# Shaping a nanobody against a phage tail assembly protein

The target is a phage tail assembly protein from Clostridium, or possibly one domain of it.

Target sequence: MASFNLNKVVLELEIGEEDYIATVDIKTVAHYKKENKSSFLQDIQKVGEMDEEVIIKLLGSIVRKSEKSNPVGAKFFEQYNPLAVIEMFTPVLVEVLGLNMPEATNETEKK

The site combines a largely hydrophobic helical surface, an exposed strand and nearby loops, with acidic residues scattered among them.

Starting nanobody: QVQLVESGGGLVQPGGSLRLSCVASGFSESDLSRIIFGWFRQAPGKEREGLSLIYGDGGGATSYSDSVKGRFTISRDNAKNTVYLQMNSLKPEDTAVYYCVASLIVNRRLHNYWGQGTQVTVSS

In silico complex, binder last:
């Protein structure tokens, strides 16, 4: 299970020339379970595998317009190229969740 | 200060190969392990699309879009702070400006740094 930082982290990001924030609170966890029928905490463990669908689902629950806003949802990111979303915004997941960046693994060397 | 410089583009016949390079400079050593590097392209009249990404130091996890999987390979040389895109079996529809991108969090804000782009033209 990934370590969860009890101190609230609020990150700023720009998407489509508009400002958003990323954070984890009870709305994040509730939104994830409702929208994806999956456990937020269990799916965090899959970030290191670069599973595109899971990463986009996680982003959909942690990104919102403001702290008072509801999460944007994974559907929000459907207007963008999936690999672009992951490449540009995965650092947000790593930082807000306090995860370590993935290191080299044998999986990246498979043919 | 922070710079990404692409090179290796050019004119090539269908079925040919090119290797793009992206030299990253201006990042601290501690930031390098936290950066996600990727390649994007934009063809005339089309939206920019992500092609491939690489995590971490040189042997990090990689991912590819379906349009290039099996033909393109992303790699990184840790000693040179350089990211590569090996493009094989090139098609006319691969004609585009190719961009290198680096993404990381600095001072609680997400930053995406882009190179200037390098033109790839696949034509007989």
């Amino acid at each position: 299970m990934a370590s969860f930082n009890l101190n609230k982290v609020v990150l700023e990001l720009e998407i489509g020339e508009e400002d958003y924030i990323a954070t984890v609170d009870i709305k994040t966890v509730a939104h994830y379970k409702k929208e994806n029928k999956s456990s937020f905490l269990q799916d965090i463990q899959k970030v290191g595998e670069m599973d595109e669908e899971v990463i986009i689902k996680l982003l959909g629950s942690i990104v919102r317009k403001s702290e008072k806003s509801n999460p944007v949802g994974a559907k929000f990111f459907e207007q963008y190229n999936p690999l672009a979303v992951i490449e540009m915004f995965t650092p947000v997941l790593v930082e807000v969740l306090g995860l370590n960046m993935p290191e080299a693994t044998n999986e990246t060397e498979k043919k | 200060q922070v710079q990404l410089v692409e090179s290796g583009g050019g004119l090539v016949q269908p079925g040919g190969s090119l290797r793009l390079s992206c030299v990253a400079s201006g990042f601290s050593e501690s930031d390098l392990s936290r950066i996600i590097f990727g390649w994007f392209r934009q063809a005339p009249g089309k939206e920019r699309e992500g092609l491939s990404l690489i995590y971490g130091d040189g042997g990090g996890a990689t991912s590819y879009s379906d349009s290039v999987k099996g033909r393109f390979t992303i790699s990184r040389d840790n000693a040179k702070n350089t990211v590569y895109l090996q493009m094989n079996s090139l098609k006319p529809e691969d004609t585009a400006v190719y961009y290198c991108v680096a993404s990381l969090i600095v001072n609680r804000r997400l930053h995406n740094y882009w190179g200037q782009g390098t033109q790839v033209t696949v034509s007989s």

Residues are numbered sequentially along each chain, without an antibody scheme, and replacements always refer to the binder. All structures and outcomes here are computed rather than measured, so real binding may differ.

## CDR2 and CDR3 across the site

What happens when L53I/R109G changes both CDR2 and CDR3?

Prediction: The modelled interaction gets much weaker than in the starting design, which remains our reference, the best design so far. Binder L53 originally rests against target M50, I86 and E87, while binder R109 forms salt bridges with target E12 and D19. Glycine cannot keep those bridges, and isoleucine branches closer to the backbone than leucine. Either could matter, but the candidate has no reliable pose to inspect.

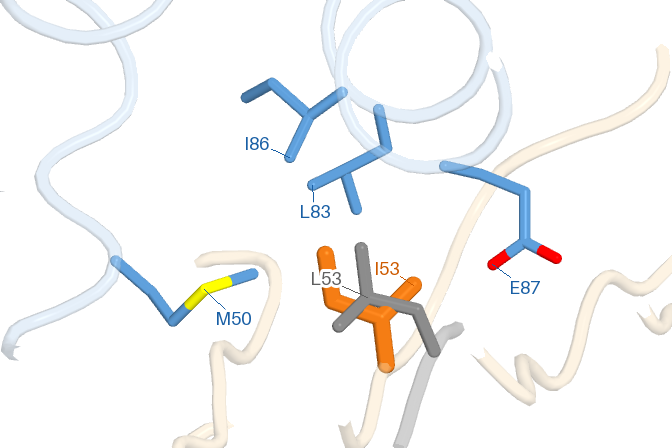
L53I near target M50, I86 and E87, with the old side chain gray, the new one orange and target residues blue. Dashes in these pictures mark polar contacts in a single prediction; the text counts only contacts that most of the models share.

How does L53W/R109E fare at the same positions?

Prediction: Binding is predicted to weaken sharply, and the nanobody's placement is again uncertain. Tryptophan may crowd the space that held leucine, while glutamate would face target E12 and D19 with a charge like their own.

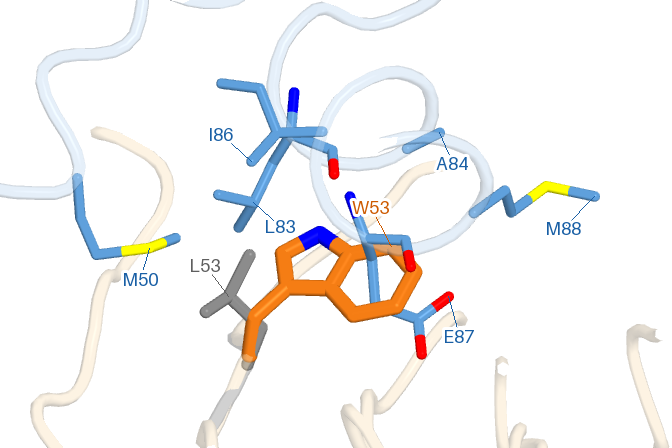
L53W overlaid on the reference pose, near target M50, L83, I86 and E87.

What about S103F/I105Y/L110V, all within CDR3?

Prediction: The predicted effect is strongly negative. In the reference, binder S103 hydrogen-bonds to the backbone of target E87, binder I105 touches target L11, P91, V92 and E95, and binder L110 nestles among target L13, F89, P91 and V92. Adding aromatic rings while shortening the leucine may spoil this fit, though no dependable structure shows how.

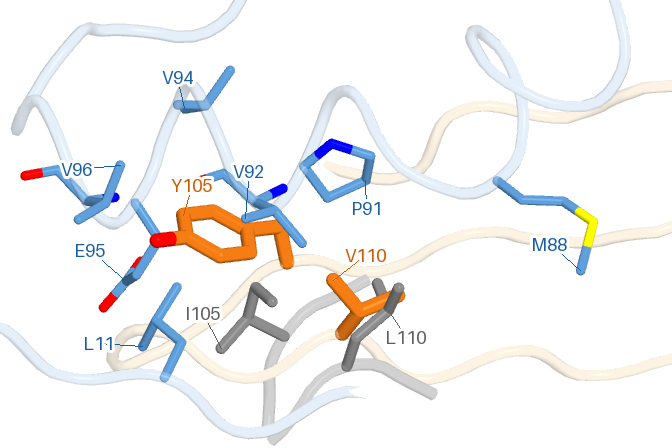
I105Y/L110V overlaid on the reference pose, near target L11, P91, V92 and E95.

## CDR1 against the helical surface

What does G38L do by adding a side chain?

Prediction: Predicted affinity decreases greatly. Binder G38 only grazes target E87, yet with leucine there the complex cannot be placed reliably. The gap beside this glycine is probably too narrow for leucine.

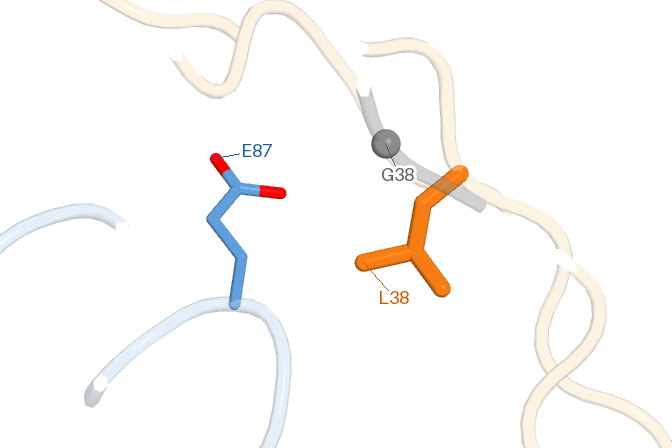
G38L beside target E87.

How does trimming a nearby side chain with I36V compare?

Prediction: The modelled interaction gets stronger, and this candidate becomes the reference. Binder V36 keeps isoleucine's contacts with target T90 and P91 and adds E87. Losing a carbon may let the loop settle closer to the helix.

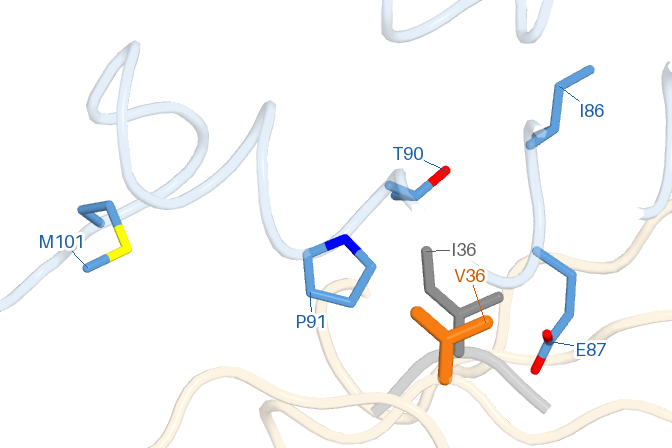
I36V near target E87, T90 and P91.

## The hydrophobic patches and their acidic neighbors

What follows from Y55F/I105V?

Prediction: The pair is predicted to strengthen binding, and both replacements are carried forward. Binder Y55 only brushes target M50 in the reference, whereas F55, lacking the hydroxyl, lies against target V94 and M101. Binder V105 keeps the same partners as I105, and binder S63 gains a hydrogen bond to target E52. Better nonpolar packing is plausible, but neither replacement can be credited alone.

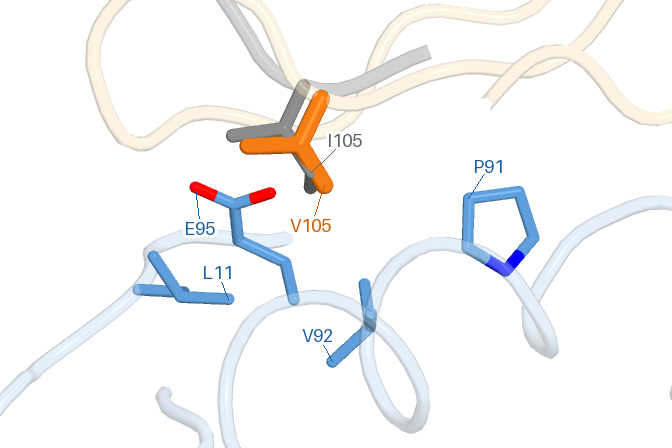
I105V among target L11, P91, V92 and E95.

Where does G59K/S103I/R108M take the design?

Prediction: Predicted affinity falls steeply, leaving no trustworthy pose. Lysine might seem suited to target E103, which binder G59 skims. However, isoleucine lacks the hydroxyl of binder S103, which hydrogen-bonds to target E87 beside M88 and P91. Binder R108 touches target L11 and pairs its backbone with that of target E12, as methionine could in principle also do. The individual effects remain unresolved.

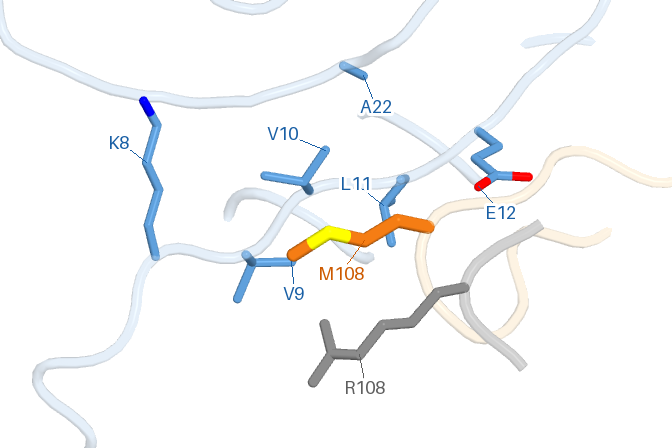
R108M overlaid on the reference pose, near target V10, L11 and E12.

What is the net effect of F55R/G58P/N112R?

Prediction: The predicted effect is negative. Binder R112 gains a salt bridge to target E87 but gives up asparagine's hydrogen bond to the backbone of target M88. Binder R55 touches target M50 instead of V94 and M101, and P58 loses glycine's faint contact with target E103. Elsewhere, binder S63 loses its hydrogen bond, and binder L110 trades target P91 for M88. The new salt bridge apparently cannot offset these changes.

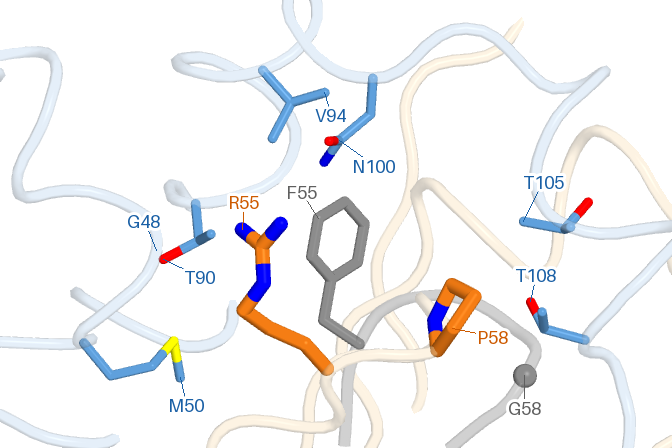
F55R/G58P with target G48, M50, T90 and V94.

How does the interface respond to R34T/G60D/L110D?

Prediction: The modelled interaction becomes far weaker, with no well-defined complex. Threonine cannot keep the salt bridge from binder R34 to target E95, and aspartate at binder position 60 would approach the acidic target E103. L110D would put a charge among target L13, F89, P91 and V92, where shedding its water is likely to be costly.

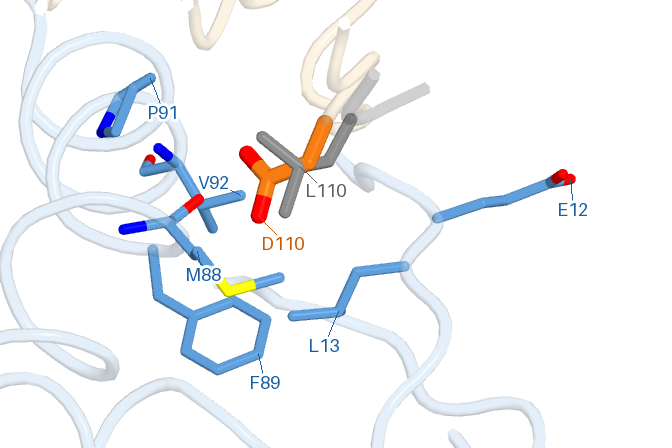
L110D overlaid on the reference pose, among target L13, F89, P91 and V92.

What does S103G do on its own?

Prediction: It is predicted to weaken binding greatly. Serine's hydrogen bond to target E87 and contact with M88 disappear, leaving glycine scarcely touching target P91. Binder V36 and V101 also lose target E87, and binder V105 loses target V92. New contacts from binder S52 to target E87 and binder F55 to target V47 do not compensate. Serine seems to help organize the surrounding interface.

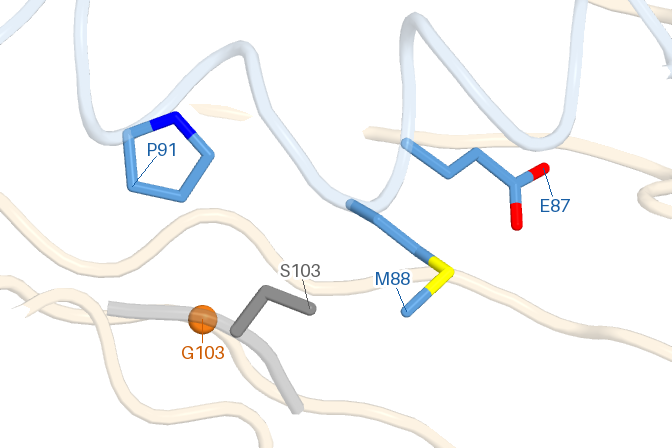
S103G near target E87, M88 and P91.

What if F55I exchanges the ring for a branched chain?

Prediction: Predicted affinity increases, so I55 enters the reference. It keeps target M101 and touches M50 in place of V94. An aromatic ring is evidently unnecessary in the model, and an aliphatic chain may fit these flexible methionines better.

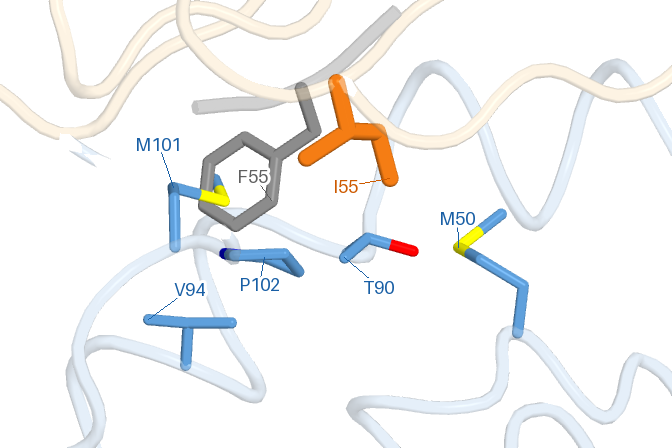
F55I near target M50, V94 and M101.

How do the rings introduced by V101H/L110F affect CDR3?

Prediction: The modelled interaction gets much weaker. Binder H101 touches target M88, where valine touched E87. Binder F110 keeps the backbone bond to target E12 but exchanges target P91 for M88. The hydrogen bond from binder S103 also moves from target E87 to the M88 backbone, while binder L53 and A61 lose target L83 and M50, respectively. The added bulk may shift the whole interface.

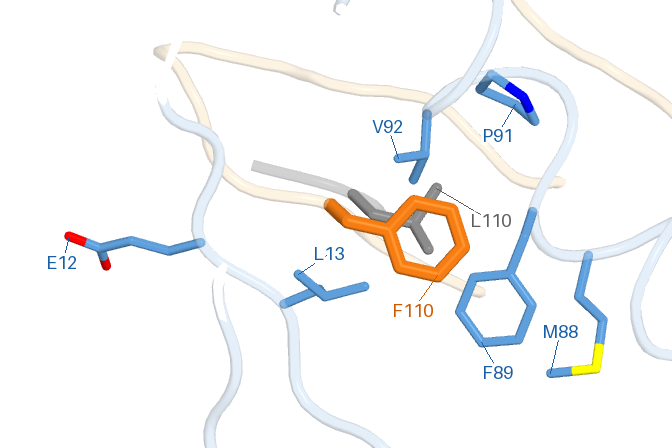
L110F among target L13, M88, F89, P91 and V92.

## CDR2, the target loops and the adjoining helix

What comes of I55L/G59R/N112R?

Prediction: The predicted effect is strongly negative, and the binding arrangement becomes uncertain. Leucine is chemically close to binder I55, which lies against target M50 and M101, and binder G59 has no stable contact to lose. N112R may again remove the bond to the target M88 backbone, but it is never tested alone.

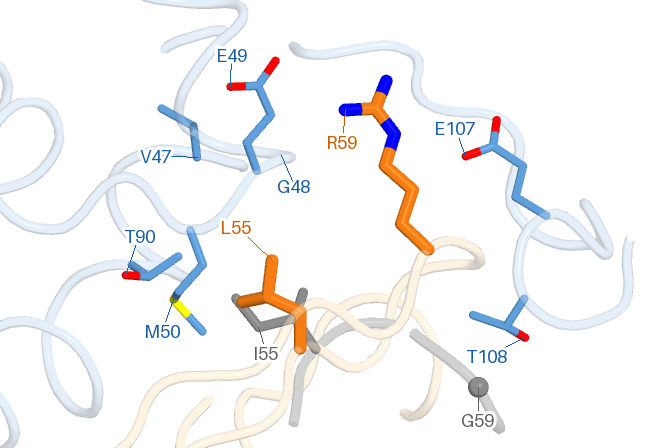
I55L/G59R with target G48, E49, M50 and T90.

And how does E29A/I55M/G58P compare with the reference?

Prediction: Binding is predicted to strengthen, and all three replacements are kept. Binder M55 retains target M50 and reaches T90 and P102 in place of M101. Binder V36 picks up target M101, while the backbones of binder G38 and G50 gain hydrogen bonds to target E87 and N81, respectively.

Binder positions 29 and 58 make no lasting contact before or after. Methionine's flexibility, proline's stiffness or less negative charge near an acidic target could each contribute.

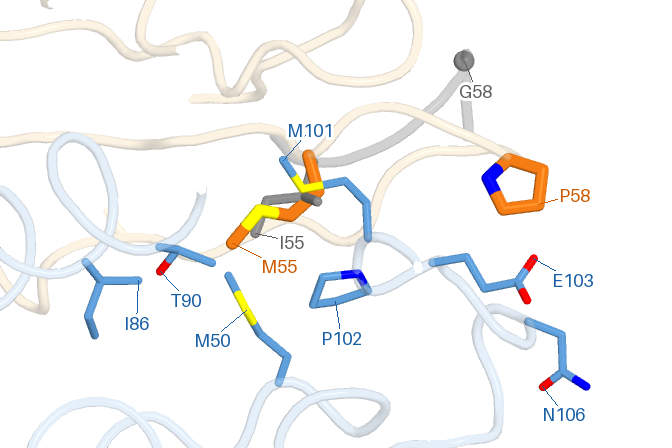
I55M/G58P with target M50, T90, M101 and P102.

What does G59N do next to the new proline?

Prediction: Predicted affinity decreases. Glycine only brushes target A104, whereas asparagine touches target G48 and hydrogen-bonds to its backbone. Meanwhile, binder A61 loses its backbone bond to target P102 and its contact with target E103. The new bond may come at the expense of a better loop arrangement.

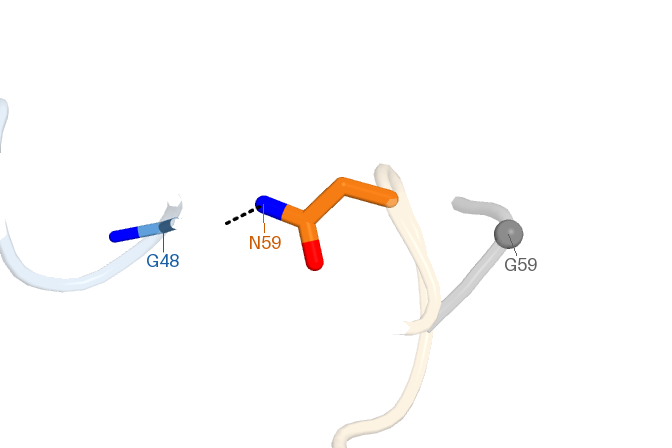
G59N near target G48, with the reference binder overlaid on the new pose.

How does S103K fare, given the acidic target E87 next door?

Prediction: The modelled interaction weakens drastically, and no convincing pose remains. Binder S103 hydrogen-bonds to target E87 and fits against both E87 and M88. Lysine offers a complementary charge but is probably too long. Together with the glycine result, this suggests that the position needs both small size and a hydrogen-bonding group.

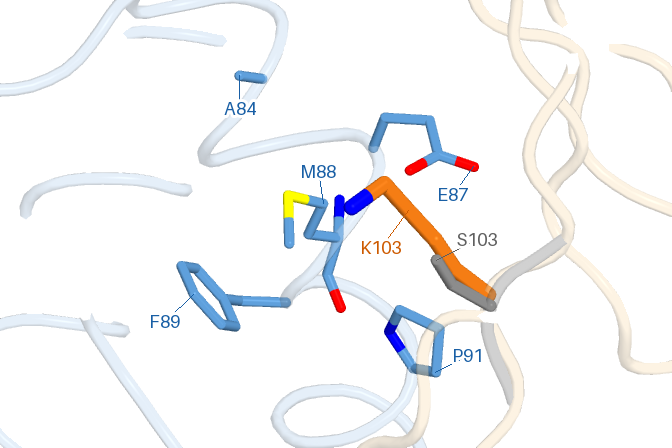
S103K overlaid on the reference pose, near target E87, M88 and P91.

What happens when M55N makes that CDR2 side chain polar?

Prediction: Predicted affinity drops sharply, so methionine stays. Asparagine hardly reaches target M50 and loses T90 and P102. Binder V36 lets go of target M101, and the backbone bonds from binder G38 to target E87 and binder A61 to target P102 vanish. Hydrophobic packing at binder position 55 appears to support these other contacts.

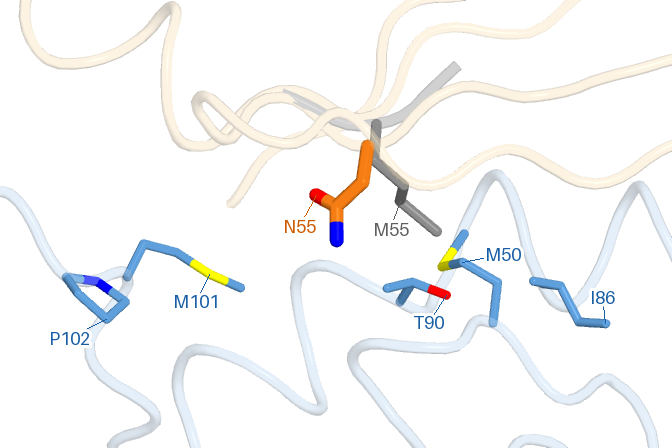
M55N near target M50, T90, M101 and P102.

## The interface as a whole

The best design carries E29A/I36V/Y55M/G58P/I105V. It is predicted to bind far more strongly than the starting nanobody, and its interface is modelled with confidence.

Final nanobody: QVQLVESGGGLVQPGGSLRLSCVASGFSASDLSRIVFGWFRQAPGKEREGLSLIMGDPGGATSYSDSVKGRFTISRDNAKNTVYLQMNSLKPEDTAVYYCVASLVVNRRLHNYWGQGTQVTVSS

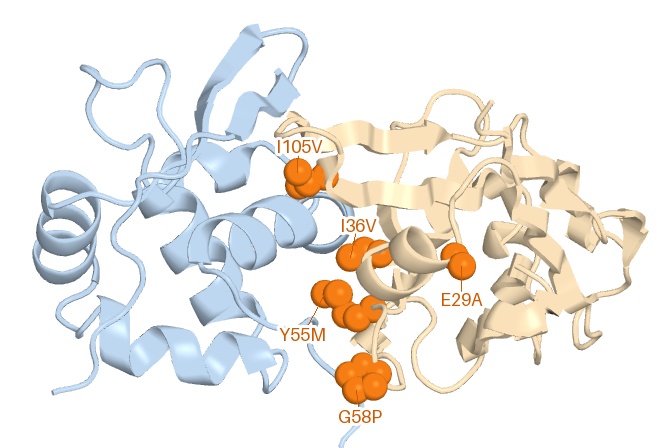
The final complex, with the target pale blue, the binder pale orange and side chains that differ from the start as orange spheres.

At the helical surface, the predictions favor compact binder residues: valine at 36, glycine at 38 and a hydrogen-bonding serine at 103, all beside target E87. Toward target M50, they favor a nonpolar side chain at binder position 55, with isoleucine preferred to phenylalanine and methionine present in the best combination.

The favored CDR3 places aliphatic V105 and L110 against target P91 and V92. It also retains the backbone pairing of binder R108 and L110 with target E12, the positive charge of binder R109 near target E12 and D19, and binder N112's hydrogen bond to target M88. Evidence for these positions is less direct, because they change only in combinations.

The predictions argue against bulk at binder position 38, a long or absent side chain at 103, and asparagine at 55 or 59. More tentatively, they disfavor rings at 101 and 110 and acidic residues at 109 and 110. Throughout, they favor replacements that refine the packing while preserving the hydrogen bonds around it.